# Shaping a helical minibinder against PhoU

A lone tyrosine stands at one end of our site, beside basic and hydrophobic side chains, while the far end is crowded with acids. The target is PhoU, a bacterial accessory protein of phosphate-specific transport, and the binder is a pair of helices, 66 residues in all. The structures are computed rather than measured, so every effect on binding is a prediction drawn from them.

Target sequence: MSKHLWNAMGRLKQEIYAVSTLVEENLHKAVDAIETRNGALAAAVIDSDTQIDLREVFIEEECLKTLALFQPVATDLRFIVSVLKLNNDLERIGDLAVNIADRALHLAKLTVPPGALEAFDFHEMAVQAQNMVKRSLDALVDRDGRMARRVTEADDQVDAMNRKHYQQVETLIREQPEHLEVFLLLLSVSRQLERVADHATNIAEDVIYMVEGNIIRHRKSSGQDSPDTTQYCGTKQSRDSQTNNT

Starting binder: MDDEFKEMLKEALESALESLERKYRKIKSKYERSGGPESDDEVRKFLRRIEEVMEQVRRMLKEYLR

We compare each mutant with the working design, the best so far.

## Glutamate 4 to alanine, phenylalanine 5 to isoleucine, alanine 16 to aspartate

On the binder's first helix, Glu4 grazes the target's tyrosine, Tyr209. Phe5 rests on PhoU's Ala74, Leu77 and Arg78, and Ala16 brushes its Glu60 and Leu84.

Predicted binding is essentially unchanged, so we keep the starting design. Ile5 retains Leu77 and Arg78. Asp16 hydrogen-bonds to target Asn88 but sits near the like-charged Glu60, so gain and cost may cancel.

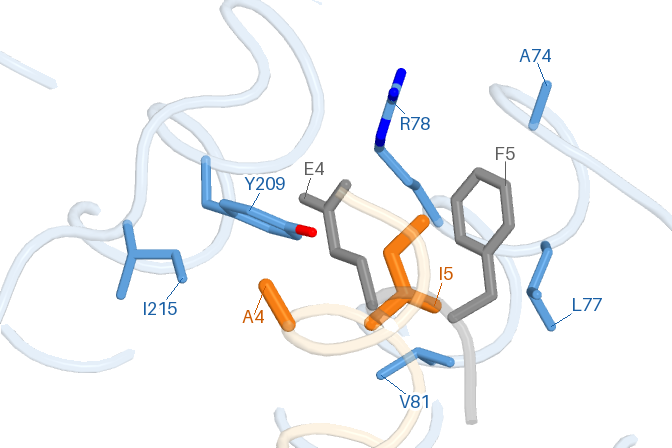
Phenylalanine 5 to isoleucine and glutamate 4 to alanine near target Leu77, Arg78 and Tyr209, with old side chains gray, new ones orange and target residues blue. Throughout, dashed lines are the polar contacts of just the one model drawn; the discussion ignores those that don't recur across predictions.

## Serine 19 to arginine, arginine 22 to aspartate, phenylalanine 46 to tyrosine

Ser19 skims PhoU's Glu60, Asn88 and Glu91, and Arg22 pairs with that same Glu91. From the second helix, Phe46 covers target Asp53, Leu54 and Val57.

This mutant ranks lower. Arg19 forms salt bridges to Glu60 and Glu91, but Asp22 has no stable partner and Tyr46 keeps only Leu54. Binder Lys23 also loses Glu60, so the new bridges may merely displace old ones.

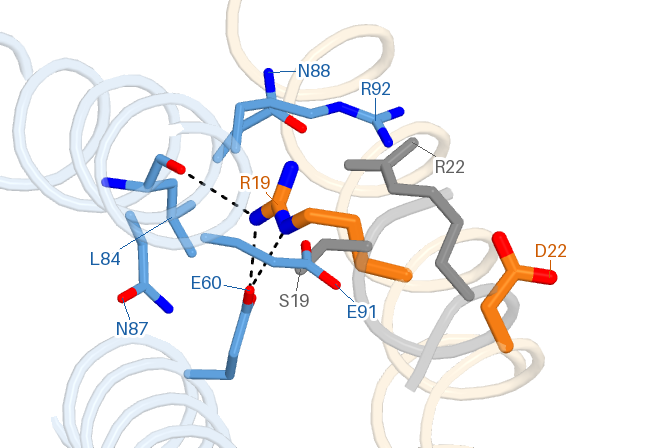
Serine 19 to arginine and arginine 22 to aspartate, with target Glu60, Asn88, Glu91 and Arg92.

## Glutamate 4 to glutamine, leucine 13 to phenylalanine

Glu4 and Leu13 make only glancing contact, with target Tyr209 and Leu64 respectively.

Predicted binding is reduced. Gln4 stays peripheral, while Phe13 packs against PhoU's Leu64, Leu67 and Leu84. That looks attractive, and the contacts don't explain the loss.

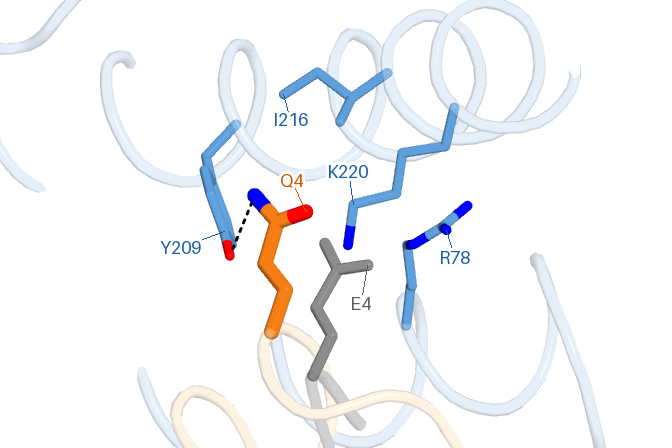
Glutamate 4 to glutamine beside target Arg78 and Tyr209.

## Glutamate 4 to alanine, serine 15 to leucine

Glu4 sits at the fringe by target Tyr209, and Ser15 hydrogen-bonds to target Asn88.

The prediction comes out about level. Leu15 lies against PhoU's Lys85 and Asn88, perhaps repaying the lost hydrogen bond with packing.

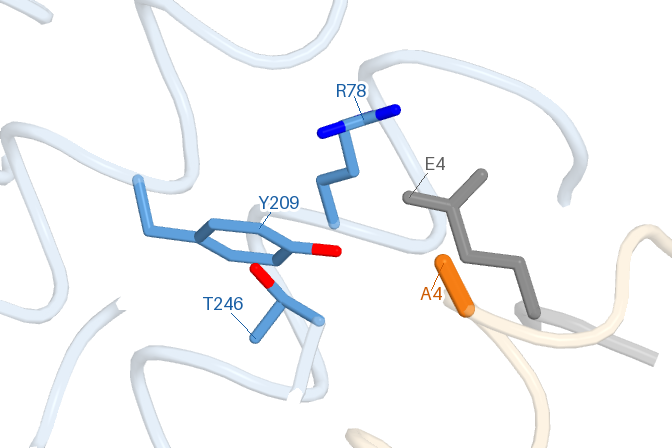
Glutamate 4 to alanine near target Arg78 and Tyr209.

## Leucine 9 to isoleucine, leucine 20 to phenylalanine, lysine 26 to tyrosine

Leu9 meets target Leu67, and Leu20 meets target Glu60. Lys26 bridges an acidic cluster on PhoU: Asp49, Asp53 and Asp95.

The mutant falls far behind in the prediction, with no reliable placement on the target. Removing the charge that faces those aspartates is a plausible cause, as is extra bulk at position 20.

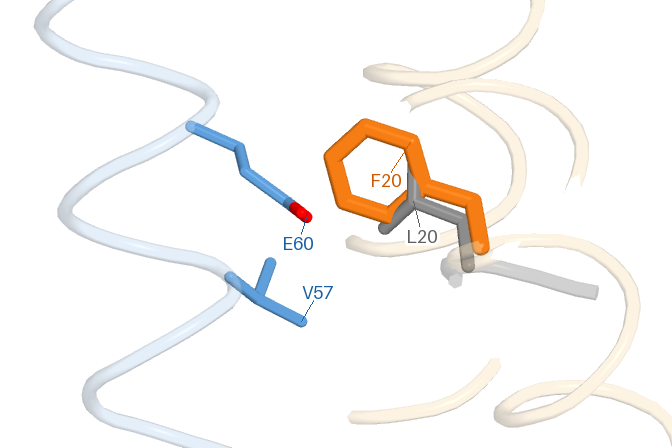
Leucine 20 to phenylalanine, with target Val57 and Glu60.

## Leucine 13 to methionine, lysine 23 to arginine, lysine 26 to arginine

Leu13 grazes target Leu64. Lys23 pairs with PhoU's Glu56 and Glu60, and Lys26 with the aspartate cluster.

This one is far inferior by the score. Met13 packs on Leu64, Arg23 keeps its salt bridges, and Arg26 exchanges Asp49 for Glu91. The charges are preserved, so side-chain shape may matter, though we cannot say at which position.

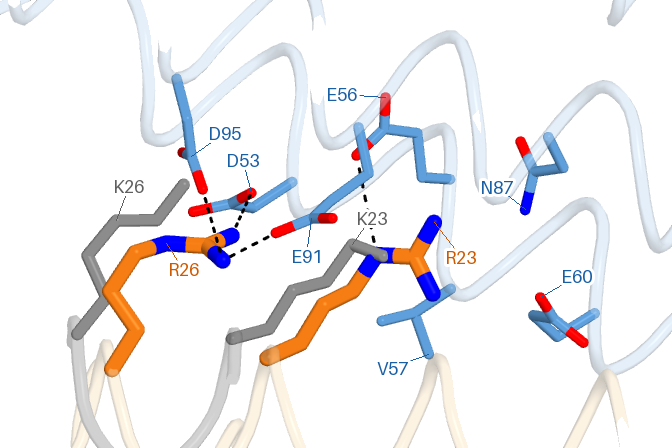
Lysines 23 and 26 to arginine among target Asp53, Glu56, Glu60, Glu91 and Asp95.

## Leucine 13 to methionine, serine 15 to asparagine

Leu13 is only lightly engaged with target Leu64, while Ser15 bonds to target Asn88.

The pair is predicted to destabilize the complex. Met13 again packs on Leu64, and Asn15 loses the hydrogen bond. Every mutant replacing Leu13 has ranked lower, which casts suspicion on that position without isolating it.

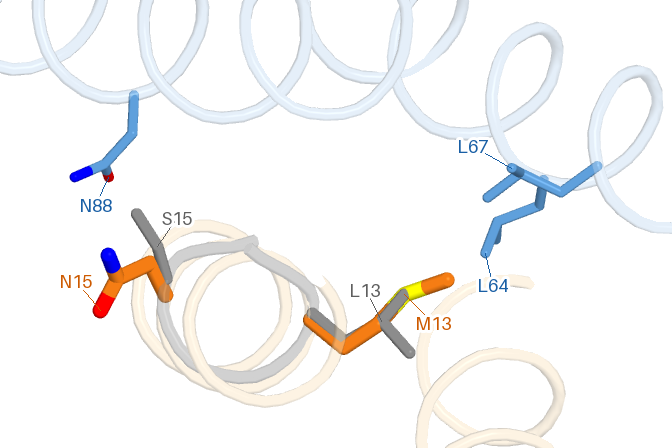
Leucine 13 to methionine and serine 15 to asparagine, with target Leu64, Leu67 and Asn88.

## Phenylalanine 5 to lysine, leucine 20 to phenylalanine

Phe5 lies over PhoU's Ala74, Leu77 and Arg78, and Leu20 against its Glu60.

Predicted binding is sharply reduced, and the model cannot settle on a pose. Lys5 would bring positive charge toward Arg78, but Phe20 also appeared in an earlier collapse, so either could be responsible.

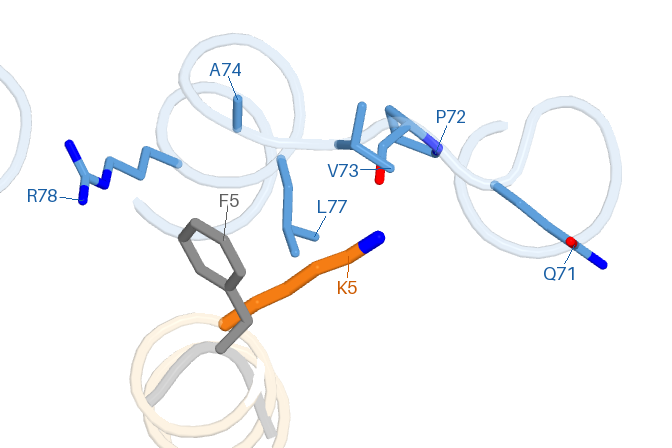
Phenylalanine 5 to lysine, laid onto the earlier design's pose, near target Ala74, Leu77 and Arg78.

## Phenylalanine 5 to tyrosine, phenylalanine 46 to leucine, methionine 60 to leucine

Phe5 occupies the patch around target Leu77, Phe46 the one around Leu54, and Met60 spans PhoU's Leu64 and Leu67.

The ranking hardly moves. Tyr5 keeps Ala74 and Leu77, Leu46 keeps Leu54, and Leu60 just reaches Leu64. These positions apparently tolerate thinner packing.

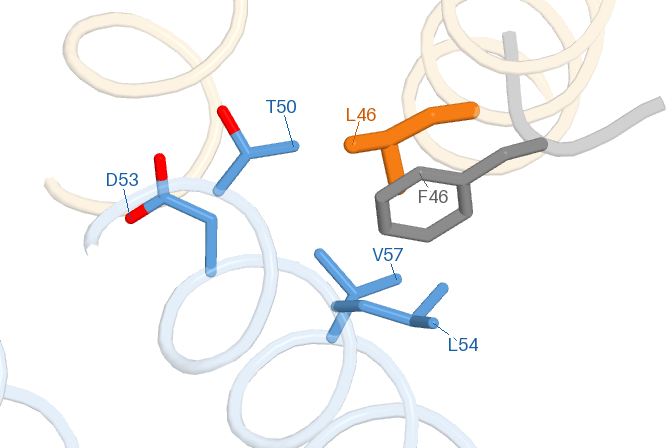
Phenylalanine 46 to leucine, facing target Asp53, Leu54 and Val57.

## Alanine 16 to tyrosine, lysine 26 to alanine

Ala16 sits close to target Glu60 and Leu84, and Lys26 engages the target's aspartates.

The mutant ranks far lower and has no trustworthy pose. A tyrosine may not fit where alanine did, and Ala26 cannot make salt bridges.

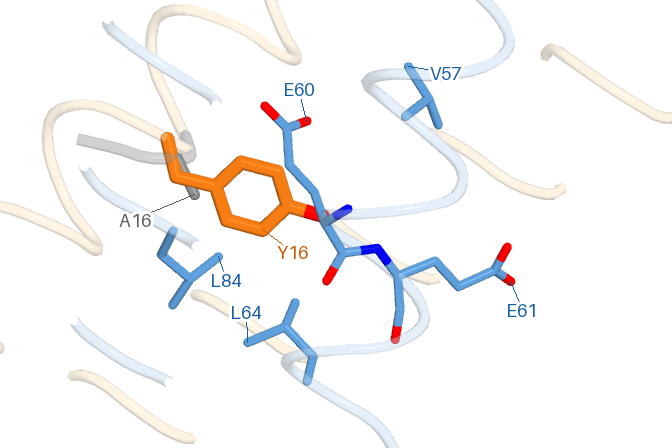
Alanine 16 to tyrosine, with target Glu60, Leu64 and Leu84.

## Leucine 9 to arginine, serine 15 to asparagine, phenylalanine 46 to tyrosine

Leu9 touches target Leu67, Ser15 bonds to target Asn88, and Phe46 covers the Leu54 patch.

Predicted binding is about the same. Arg9 finds PhoU's Leu77 and the backbone of Pro72, Asn15 has no lasting contact, and Tyr46 rests on Thr50 and Leu54. Since Asn15 and Tyr46 are tolerated here, their earlier companions look more suspect.

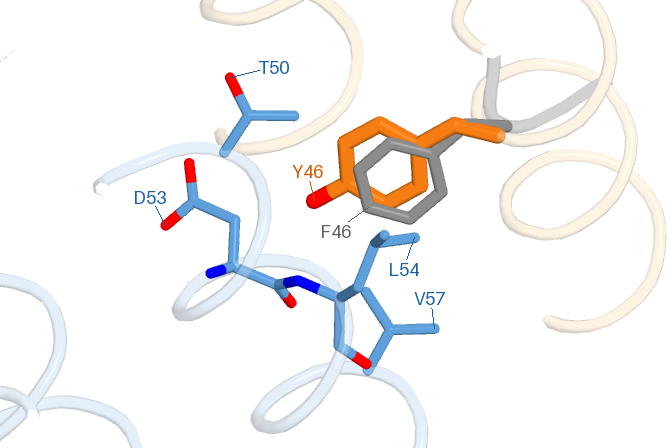
Phenylalanine 46 to tyrosine beside target Thr50, Leu54 and Val57.

## Methionine 8 to phenylalanine, arginine 49 to tryptophan

Met8 packs against PhoU's Arg78, Val81 and Tyr209. On the second helix, Arg49 forms a salt bridge with target Glu61.

Predicted binding is improved, and this becomes the working design. Phe8 contacts Val81, Lys85, Asp206 and Tyr209. Trp49 still engages Glu61, now by a hydrogen bond, and spreads across Leu54, Val57 and Phe58. Both rings probably bury more hydrophobic surface, though we cannot divide the credit.

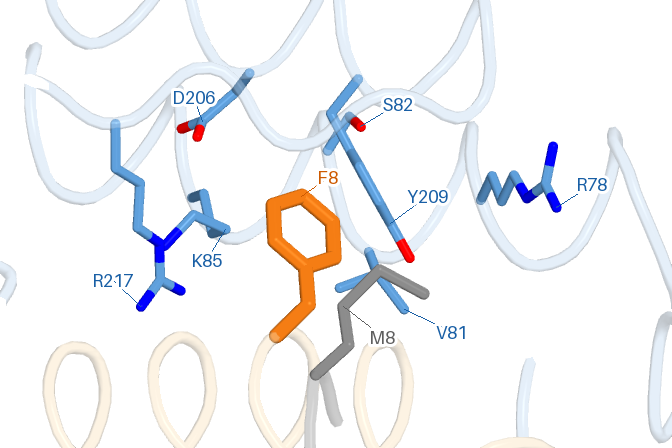
Methionine 8 to phenylalanine among target Val81, Lys85, Asp206 and Tyr209.

## Glutamate 4 to alanine, valine 53 to alanine

Glu4 now leans on target Ile215, and Val53 packs against target Glu61.

The mutant comes out far behind in the prediction. Ala4 only skims Tyr209, Ala53 leaves Glu61, and binder Trp49 loses target Leu54. Earlier mutants tolerated Ala4, so the missing valine is the likelier cause.

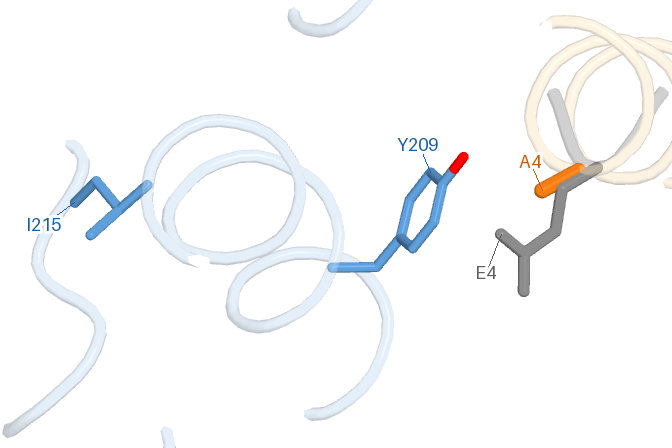
Glutamate 4 to alanine, with target Tyr209 and Ile215.

## Phenylalanine 5 to aspartate, methionine 60 to isoleucine, glutamate 63 to leucine

Phe5 now contacts PhoU's Leu77, Arg78, Val81 and Tyr209. Met60 lies on its Leu64 and Leu67, while Glu63 has no steady partner.

The mutant is superior by the score, and we carry all three changes forward. Asp5 forms a salt bridge with Arg78 and hydrogen-bonds to Tyr209, Ile60 keeps Leu64, and Leu63 remains unengaged. Charge pairing would fit the whole series at position 5, where mutants with neutral replacements held level and the one with lysine collapsed, but it is never tested alone.

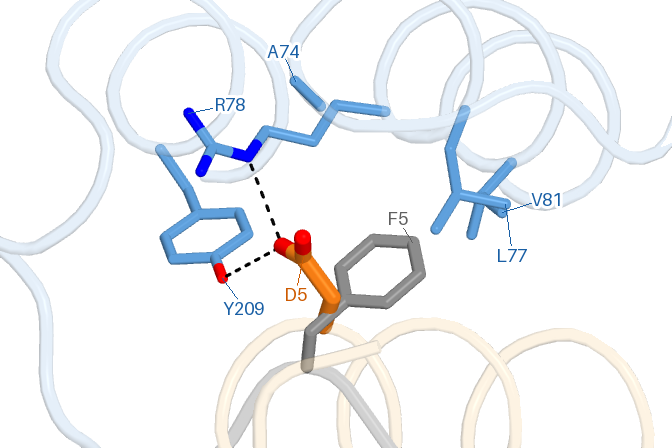
Phenylalanine 5 to aspartate near target Leu77, Arg78 and Tyr209.

## Serine 39 to alanine, valine 53 to alanine

Ser39, in the binder's loop, makes no sustained contact with PhoU. Val53 rests on target Glu61.

This mutant ranks lower. Ala39 stays clear of the target, Ala53 again gives up Glu61, and binder Ile50 loses target Val57. The repeat suggests that valine's bulk helps seat the second helix.

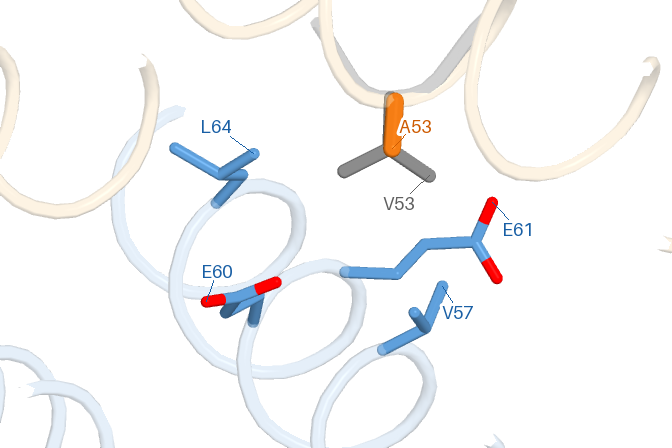
Valine 53 to alanine, with target Val57, Glu61 and Leu64.

## Glutamate 4 to alanine, arginine 44 to glutamate, arginine 59 to glutamate

Glu4 lies against target Tyr209 and Arg217. Neither binder arginine has a regular partner on PhoU.

Predicted binding is effectively unchanged. Ala4 packs on Tyr209, with a backbone hydrogen bond. The new glutamates stay outside the interface, which probably explains why reversing their charge matters so little.

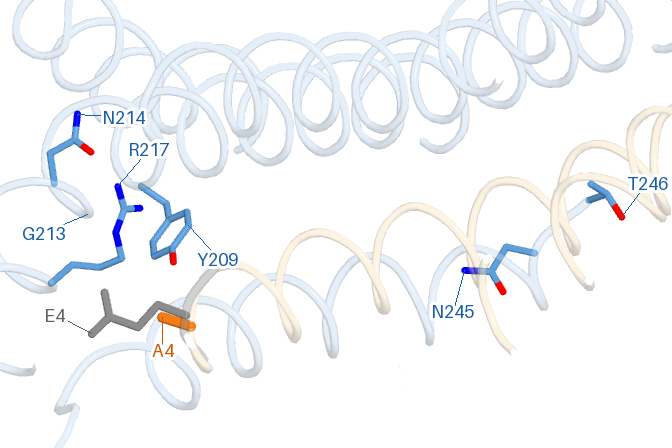
Glutamate 4 to alanine beside target Tyr209 and Arg217.

## Alanine 12 to glycine, glutamine 56 to arginine

Ala12 packs on PhoU's Leu84 and Lys85, with a backbone hydrogen bond to Asn88. Gln56 grazes target Leu64.

The prediction is about even, so the working design stays. Gly12 loosens the packing while Arg56 gains a salt bridge to target Glu61, possibly an equal trade.

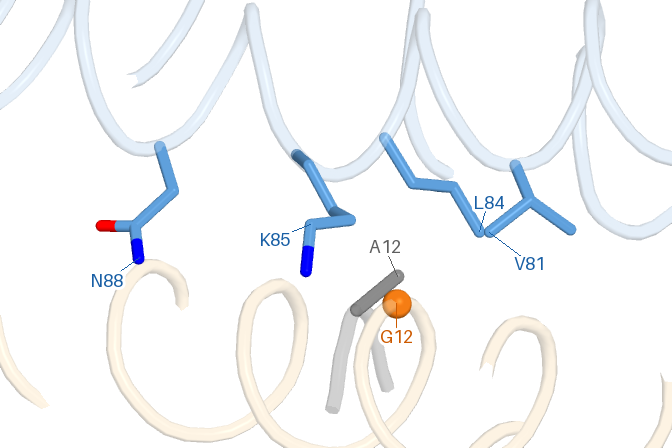
Alanine 12 to glycine, with target Leu84, Lys85 and Asn88.

## What PhoU asks of a binder

The best design carries Asp5, Phe8, Trp49, Ile60 and Leu63. It ranks higher than the start, and its interface is modelled with confidence.

Final binder: MDDEDKEFLKEALESALESLERKYRKIKSKYERSGGPESDDEVRKFLRWIEEVMEQVRRILKLYLR

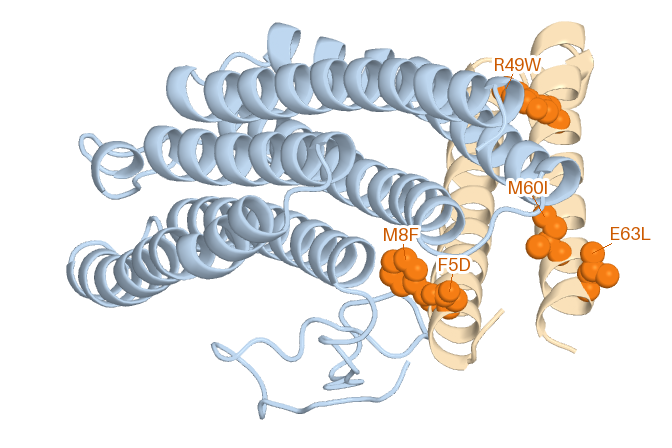
The final complex, with PhoU pale blue, the binder pale orange and side chains that differ from the start as orange spheres.

At the tyrosine end, the predictions favor an acid at binder position 5, facing target Arg78 and Tyr209, and an aromatic ring at 8, over Val81 and Tyr209. On the second helix they favor tryptophan at 49, covering PhoU's Leu54, Val57 and Phe58 while bonding to Glu61, supported by valine at 53 and a hydrophobic side chain at 60 against Leu64. At the acidic end, they favor keeping binder Lys23 against target Glu56 and Glu60, and Lys26 among the aspartates.

Binder positions 4, 15 and 46 appear more forgiving. The predictions argue against lysine at 5, large rings at 16 or 20, alanine at 53, and replacing Leu13 or Lys26, even when the replacement adds contacts or keeps the charge. Each of these preferences is inferred from changes made in combination.